Mutations in a minibinder against a Xanthomonadales chalcone isomerase domain-containing protein

Target, a chalcone isomerase domain-containing protein from Xanthomonadales (possibly one domain of it): MFLTRGLALWLLLVSFGAQAANIAGHEFAERINVPGVGSNLRLSGAATLDRNFVPFYAAALYLPASVRSLDQLQSGLSPYRVTLVWQIPELDDEHVDDYWRKAFAEAAGPARLSRIKANVERFVDVFGAARHGQVVLFDYIPDAGMRIFVDDKPAGQLAGVEFNTVLLSIWLGDKAPRDFRTALTAGLSPN

Starting binder: MKRGLTKEFIEFFEKVLEKMLEAAEKNGDEADYERYRRFRNKYDDARKNGDGDATDLLWEMIFA

The two are predicted to dock like this:
Amino acid sequence: MFLTRGLALWLLLVSFGAQAANIAGHEFAERINVPGVGSNLRLSGAATLDRNFVPFYAAALYLPASVRSLDQLQSGLSPYRVTLVWQIPELDDEHVDDYWRKAFAEAAGPARLSRIKANVERFVDVFGAARHGQVVLFDYIPDAGMRIFVDDKPAGQLAGVEFNTVLLSIWLGDKAPRDFRTALTAGLSPN
Amino acid sequence: MKRGLTKEFIEFFEKVLEKMLEAAEKNGDEADYERYRRFRNKYDDARKNGDGDATDLLWEMIFA
């Protein structure tokens, strides 16, 4: 009886405080260095975005140590990385574009969507077809905007604080699925 | 462009349909069973006839 409790506690402490996430077969490292965003970024959390039981993509949020709250992250003044890994076998470029347009429309609402529409169109033009395992990197750099890579190739860069606030809210705002948003922000204080 | 049911799509759709059925059985909800039957039938038809766009079926599952 005593040996069982001691062993279980020891295993919990030793085993995997360092291993943050293996989601849909993708290993999200706990610490990464991202030129232009920061060194030793921590994994805040990762999850699969599911729609009607379809695993659509996995995403992970990486933060500098100085970013401790959701308010700091959403201020537009803090750098971060979102890593997105497509989970569907294939989705053509028309469907990928339509997904992002729907996501921006839902997150922004009509007034903000009208103001950012040109940026939304530039954003969707970054992407072609999606395939299983394709990695999209979203690197937010406050003075420069969102730097985007697709499978390690530069794909675009989009300035504008309002546009990038809406983009982040696609994953972390009130319209994002609650379990997904909660998982990505697990490394932040609730406020 | 039409996409046939590759082995990768088959494995993916079978897994999704299994999850839909498991949820319907857990909840006992007729709407969940109807969703499962609808997509199972569409998938089985595409599988049998070999005509249909796998990406269109995927899109329907995501946004229906």

All structures and binding effects described here come from prediction, not experiment.

1. W59M and F63Y, in the binder's third helix, together increase predicted affinity over the starting design. Trp59 lies along target His95, Asp98, Tyr99 and Lys102, whereas the flexible methionine keeps His95 and reaches Phe56 and Leu91, plausibly a better setting for a nonpolar side chain. Tyr63 retains the contact with target Lys102 but gives up Arg51. Both mutations are kept, and this variant becomes the reference, the design on which further variants are built and against which they are judged.

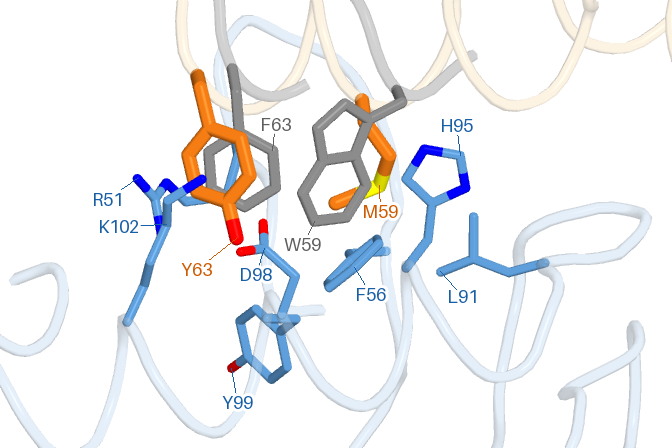
W59M and F63Y near target Phe56, Leu91, His95 and Lys102, with old side chains gray, new ones orange and target residues blue. Dashes in these pictures mark polar contacts in a single prediction; the text follows the consensus of the predictions, so the two can differ.

2. K19R, M59F and I62A are predicted to stabilize the complex. On the first helix, Arg19 preserves the lysine's contact with target Phe53, while its guanidinium adds a hydrogen bond to that residue's backbone and a salt bridge to Asp50. Phe59 holds the methionine's partners and recovers target Asp98 and Tyr99. Ala62 still meets target Arg51, Val54 and Phe56, though the backbone hydrogen bond to Asn52 is lost. The individual contributions cannot be separated, and all three mutations enter the reference.

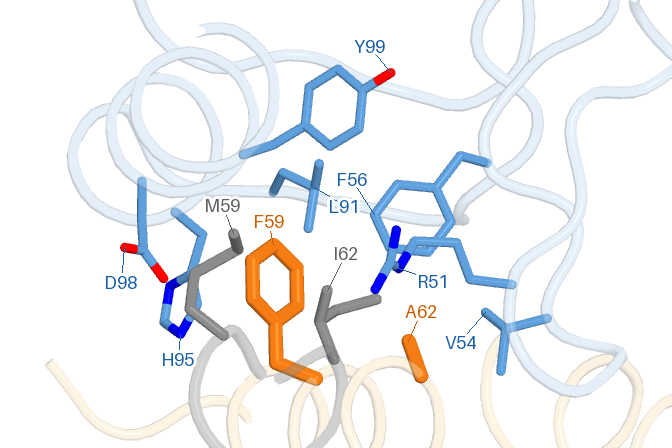
M59F and I62A among target Arg51, Val54, Phe56, Leu91, His95 and Tyr99.

3. With F12D, T55K and M61L, the predicted effect is strongly negative. The variant cannot be placed reliably on the target, so its contacts are unknown. In the reference, binder Phe12 covers target Val54, Pro55, Ile88 and Pro89, and putting a carboxylate on this nonpolar patch is a likely liability. The changes to binder Thr55, beside target His95, and Met61, beside Asn52, may also contribute.

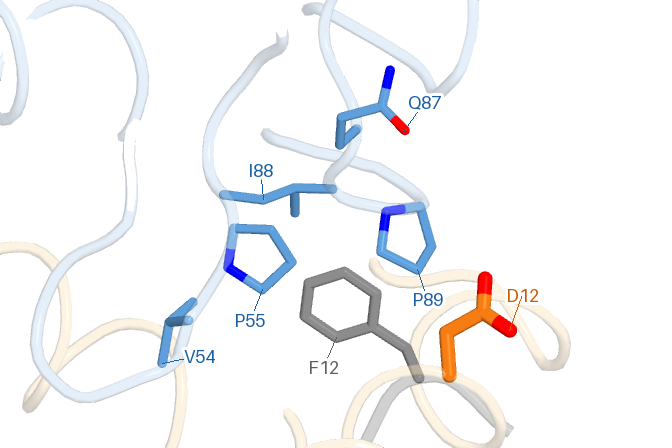
F12D, overlaid on the reference pose, with target Val54, Pro55, Ile88 and Pro89.

4. Predicted affinity decreases sharply with F9T, M61I and A62V. Binder Phe9 rests against target Pro89 and Glu90, but the short threonine only grazes Pro89. Ile61 adds a contact with target Val54, and Val62 regains the backbone bond to Asn52. These local gains suggest that the cost lies more with the missing ring, although both new third-helix residues are β-branched and could strain the helix.

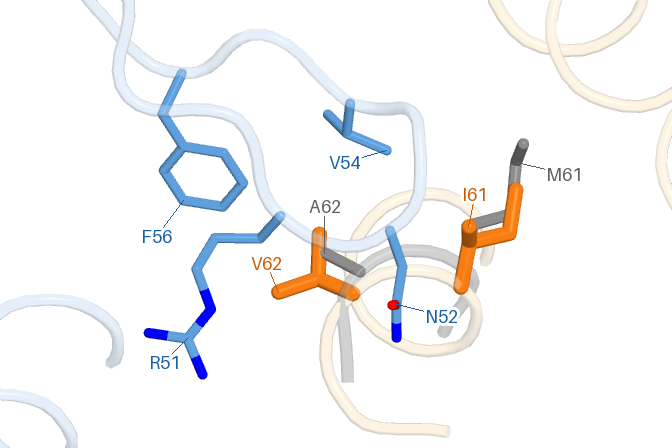
A62V and M61I beside target Arg51, Asn52, Val54 and Phe56.

5. F9V, R19F and D56A are expected to hurt considerably. Val9 reaches target Pro89 but not Glu90. Phe19 still touches target Phe53, yet has no polar group to bond with its backbone or with Asp50. Ala56 likewise cannot make the hydrogen bond from binder Asp56 to target His95. Each mutation removes something, so the loss may well be shared.

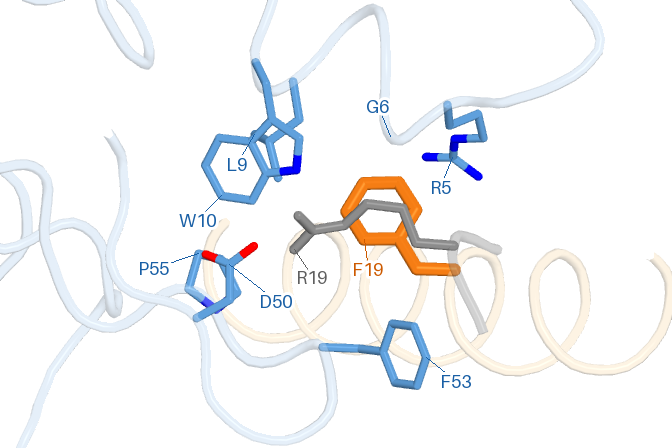
R19F near target Asp50, Phe53 and Pro55.

6. The combination of F9Y, F12L and D56E is predicted to be harmless, but brings no clear gain and is not adopted. Leu12 keeps target Pro55 and Pro89 while losing Val54 and Ile88. Tyr9 picks up Ile88 and hydrogen-bonds to the backbone of target Glu90, perhaps making up for the smaller leucine. Glu56 preserves the aspartate's hydrogen bond to target His95.

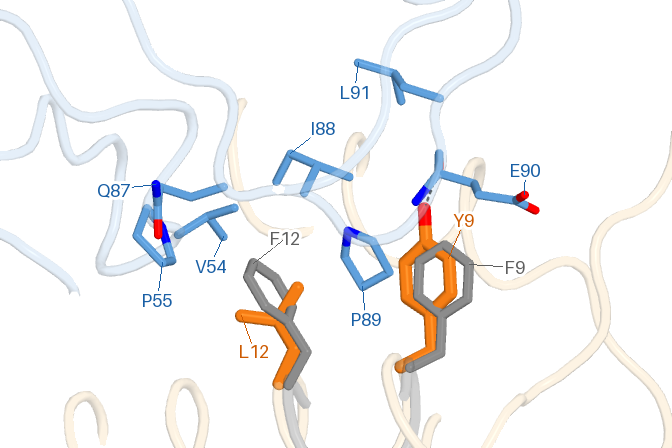
F12L and F9Y against target Val54, Pro55, Ile88, Pro89 and Glu90.

7. R3Q, F12L, F59T and Y63Q are predicted to destabilize the complex. In the binder's N-terminal loop, neutral Gln3 forfeits the salt bridge to target Glu90. Leu12 again leaves target Val54 and Ile88, now without a tyrosine at binder position 9, and Thr59 retains only His95. Gln63 gains a hydrogen bond to target Lys102, apparently too little to offset the other changes.

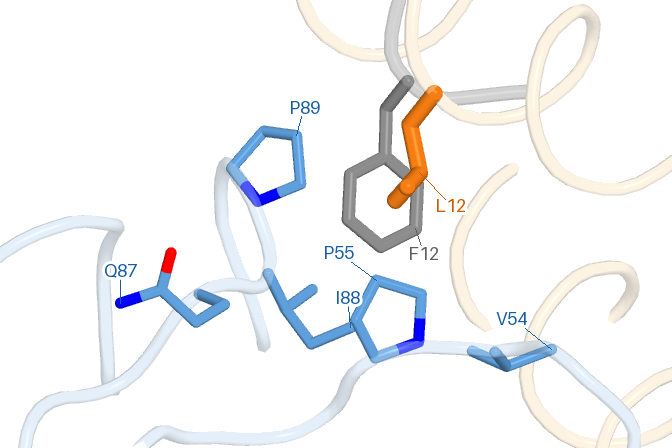
F12L with target Val54, Pro55, Ile88 and Pro89.

8. For F12R and L58M, the predicted effect is markedly negative. Arg12 keeps target Pro89 and hydrogen-bonds to His132, but abandons Val54, Pro55 and Ile88. Met58, on the third helix, retains the leucine's contacts with target Val54 and Ile88 and adds Pro89. Trading nonpolar cover for a polar bond at position 12 is the likelier cause, and the salt bridge from binder Arg3 to target Glu90 also disappears.

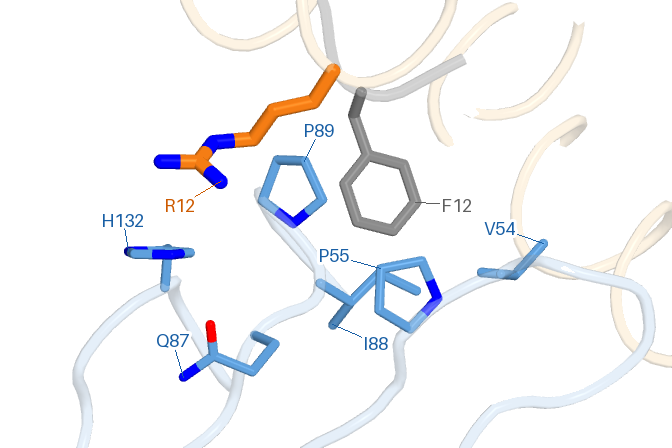
F12R near target Val54, Pro55, Ile88, Pro89 and His132.

9. R3K, E8Y, F9H and R19W are predicted to be very harmful. Lys3 conserves the salt bridge to target Glu90, and Tyr8 extends from Pro89 to His132. His9, however, loses target Glu90, and Trp19 lies against Phe53 and Pro55 without the arginine's polar bonds. As in variant 5, positions 9 and 19 change together, so neither can be singled out.

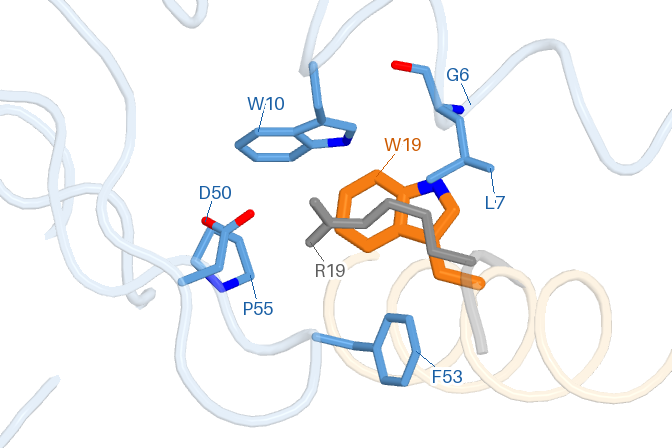
R19W beside target Asp50, Phe53 and Pro55.

10. E8Y, A23P and A62L bring a large decrease in predicted affinity. The new contacts do not explain it: Tyr8 hydrogen-bonds to target His132, Pro23 still meets Phe53, and Leu62 adds backbone bonds to Arg51 and Asn52. Proline lacks an amide hydrogen and may distort the first helix. The larger leucine may also shift the third helix, since binder Phe59 loses target Phe56 and binder Thr55 loses His95.

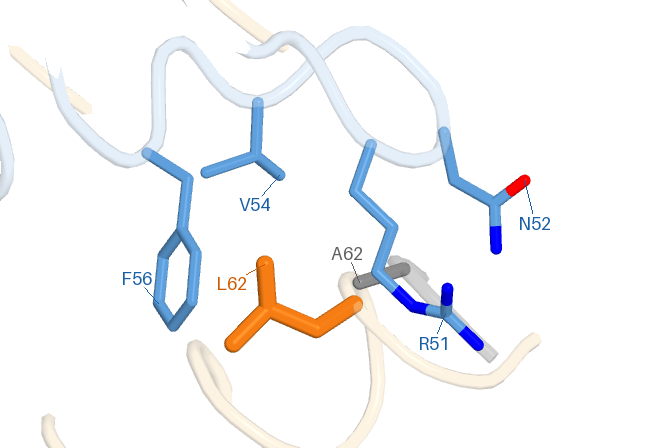
A62L among target Arg51, Asn52, Val54 and Phe56.

11. R3Y, F12M and T55V are expected to hurt badly, and no trustworthy binding arrangement emerges. Tyrosine cannot reproduce the salt bridge from binder Arg3 to target Glu90, methionine replaces the ring over target Val54 and Ile88, and valine removes a hydroxyl near target His95. Because leucine is tolerated at position 12 in variant 6, loss of the ring alone is an uncertain explanation.

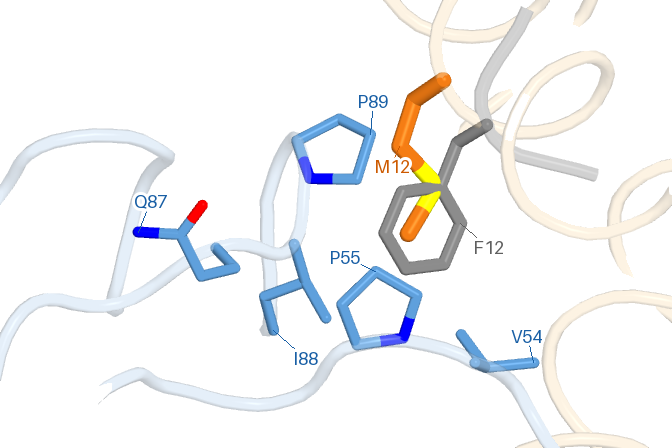
F12M alongside target Val54, Pro55, Ile88 and Pro89.

12. R35E, L58A and F59V leave predicted affinity essentially unchanged, and the reference stands. Ala58 nearly loses target Val54 and Ile88, and Val59 keeps only His95. On the second helix, Glu35 hydrogen-bonds to target Asn52, which the arginine merely brushes, and binder Glu8 gains a bond to target His132. Either these bonds compensate, or bulk at positions 58 and 59 matters less than the contacts suggest.

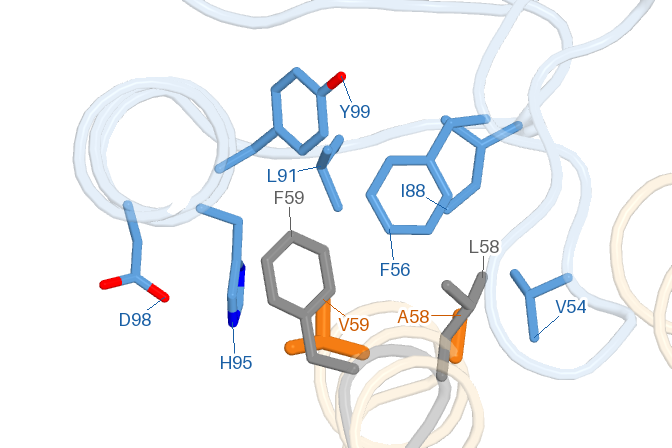
F59V and L58A facing target Val54, Phe56, Ile88, Leu91 and His95.

13. L5N, E8A, M61I and A64S are predicted to be helpful. Ile61 keeps the backbone bond to target Asn52 and adds nonpolar contact with Val54. At the C-terminus, where alanine only skims Asn52, Ser64 bonds to it through both backbone and side chain. Ala8 retains target Pro89, and Asn5 comes just within reach of Glu90. The N-terminal loop rearranges, with binder Arg3 moving to target Asp92 and Glu94 and binder Thr6 hydrogen-bonding to Glu90. All four mutations join the reference, and the presence of Ile61 suggests that it is not the main problem in variant 4.

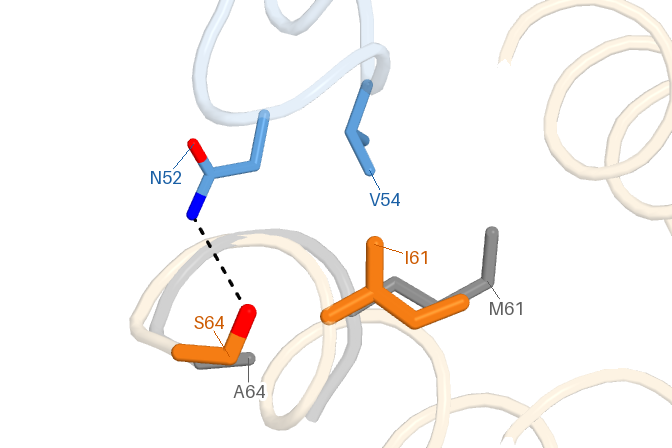
M61I and A64S next to target Asn52 and Val54.

14. Introducing R3A, T55Y and Y63D decreases predicted affinity. Ala3 gives up the salt bridges to target Asp92 and Glu94. Asp63 pairs with target Lys102, but loses Arg51 and sits close to the like-charged Asp98. Tyr55 spreads from target His95 to Glu90, Leu91 and Asp92, bonding to the backbone of Asp92, yet this wider footprint seems unable to repay the losses.

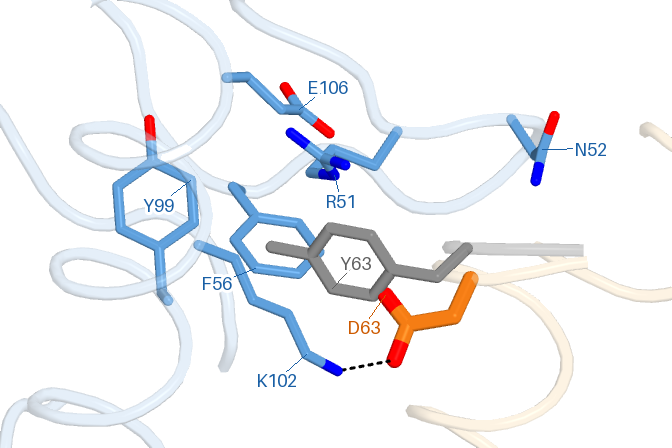
Y63D near target Arg51, Tyr99, Lys102 and Glu106.

15. R3E and F12K are predicted to destabilize the complex severely. Glu3 makes no lasting contact, as might be expected of a carboxylate facing target Asp92 and Glu94. Lys12 keeps only Pro89 of the target's nonpolar patch, and binder Thr6 lets go of target Glu90. Both mutations appear to put a charge where it is poorly matched.

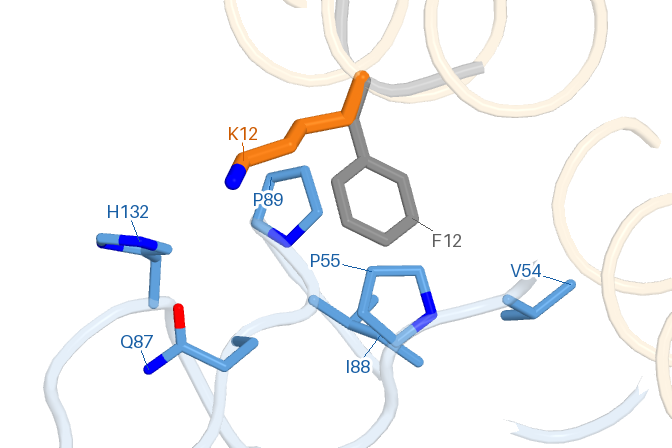
F12K with target Val54, Pro55, Ile88, Pro89 and His132.

16. The predicted effect of F9E and R19K is negative. Glu9 touches target Pro89 but brings a negative charge close to Glu90, where the phenylalanine lies in the reference. Lys19 stays against target Phe53 without the arginine's hydrogen bond to its backbone. Binder Arg3 and Thr6 also lose their bonds to target Glu94 and Glu90, respectively, possibly because repulsion disturbs the loop.

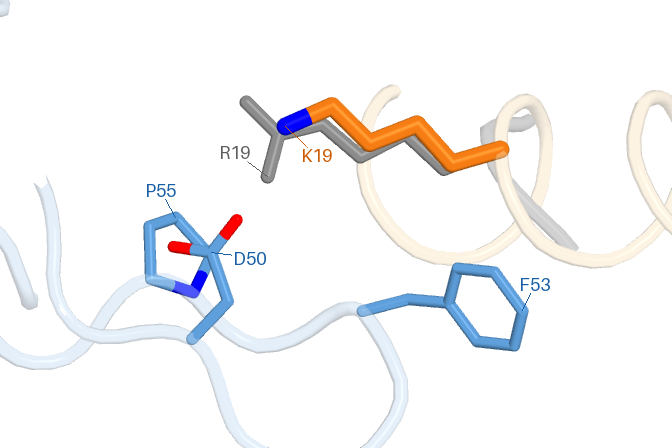
R19K beside target Asp50, Phe53 and Pro55.

17. R35A, A62L and Y63W are expected to hurt. Ala35 loses the arginine's contact with target Phe53. Leu62 adds contact and a backbone bond with target Arg51, while Trp63 keeps Arg51 and Lys102 and extends to Tyr99 and Ala103. The enlarged C-terminal footprint does not explain the decline, which may reflect crowding or the reduced cover of Phe53.

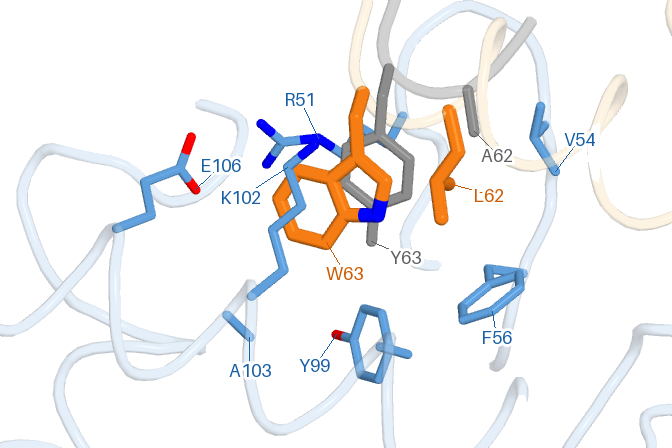
A62L and Y63W among target Arg51, Val54, Phe56, Tyr99, Lys102 and Ala103.

18. F9Y, F12Y, V16D and Y63L are predicted to be highly harmful, and the variant finds no dependable position on the target. Tyr9 is tolerated in variant 6. Asp16 is more suspect, since it places a charge where binder Val16 meets target Phe53 and Val54. The hydroxyl of Tyr12 on the nonpolar patch, or the loss of the ring beside target Arg51 and Lys102, could add to the cost.

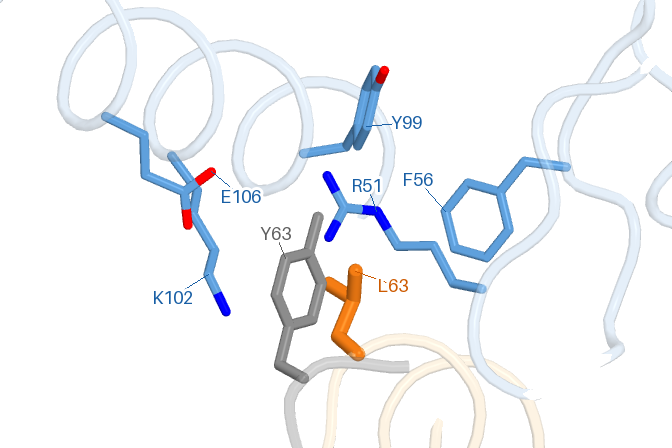
Y63L near target Arg51, Phe56, Tyr99 and Lys102.

The best design overall is variant 13, whose complex is modelled with confidence and whose predicted affinity is far above that of the start. It carries L5N, E8A, K19R, W59F, M61I, I62A, F63Y and A64S.

Final binder: MKRGNTKAFIEFFEKVLERMLEAAEKNGDEADYERYRRFRNKYDDARKNGDGDATDLLFEIAYS

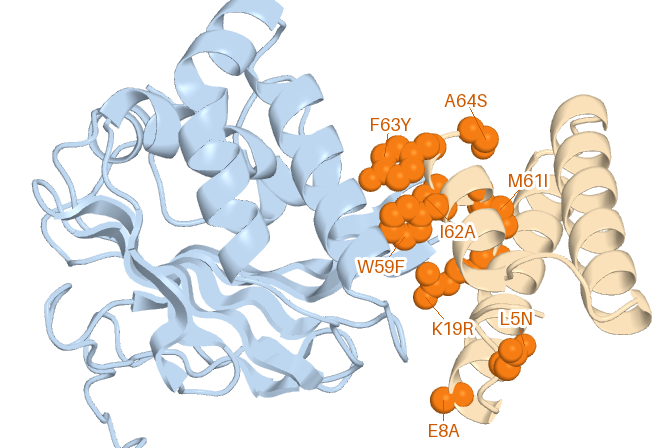
The whole final complex, with the target pale blue, the binder pale orange and side chains that differ from the start as orange spheres.

Because mutations always come in groups, the preferences at single positions are inferences. The predictions chiefly favor nonpolar cover of target Phe53, Val54, Pro55, Ile88 and Pro89. Binder Phe12 is central to this, supported by Val16, Met20, Ala23 and Ile61. Position 9 does best with phenylalanine, or in one combination tyrosine, beside target Glu90. Phe59 fits the surface around target Phe56, Leu91 and His95, although smaller residues at 58 and 59 can be tolerated.

Around this core, the predictions favor Arg3 facing the target's acidic Glu90, Asp92 and Glu94, and Arg19 bonding to the backbone of target Phe53. They also favor a carboxylate at binder position 56 for target His95, a small residue at 62, tyrosine at 63 against target Arg51 and Lys102, and a C-terminal serine bonding to target Asn52.

The changes to avoid, on these predictions, are charges at binder positions 12 and 16, acidic residues at 3 and 9, small side chains at 9, aromatic replacements for Arg19, proline within the first helix and added bulk at 62. Extra contacts at the rim, such as those with target His132, are not predicted to make up for an uncovered core.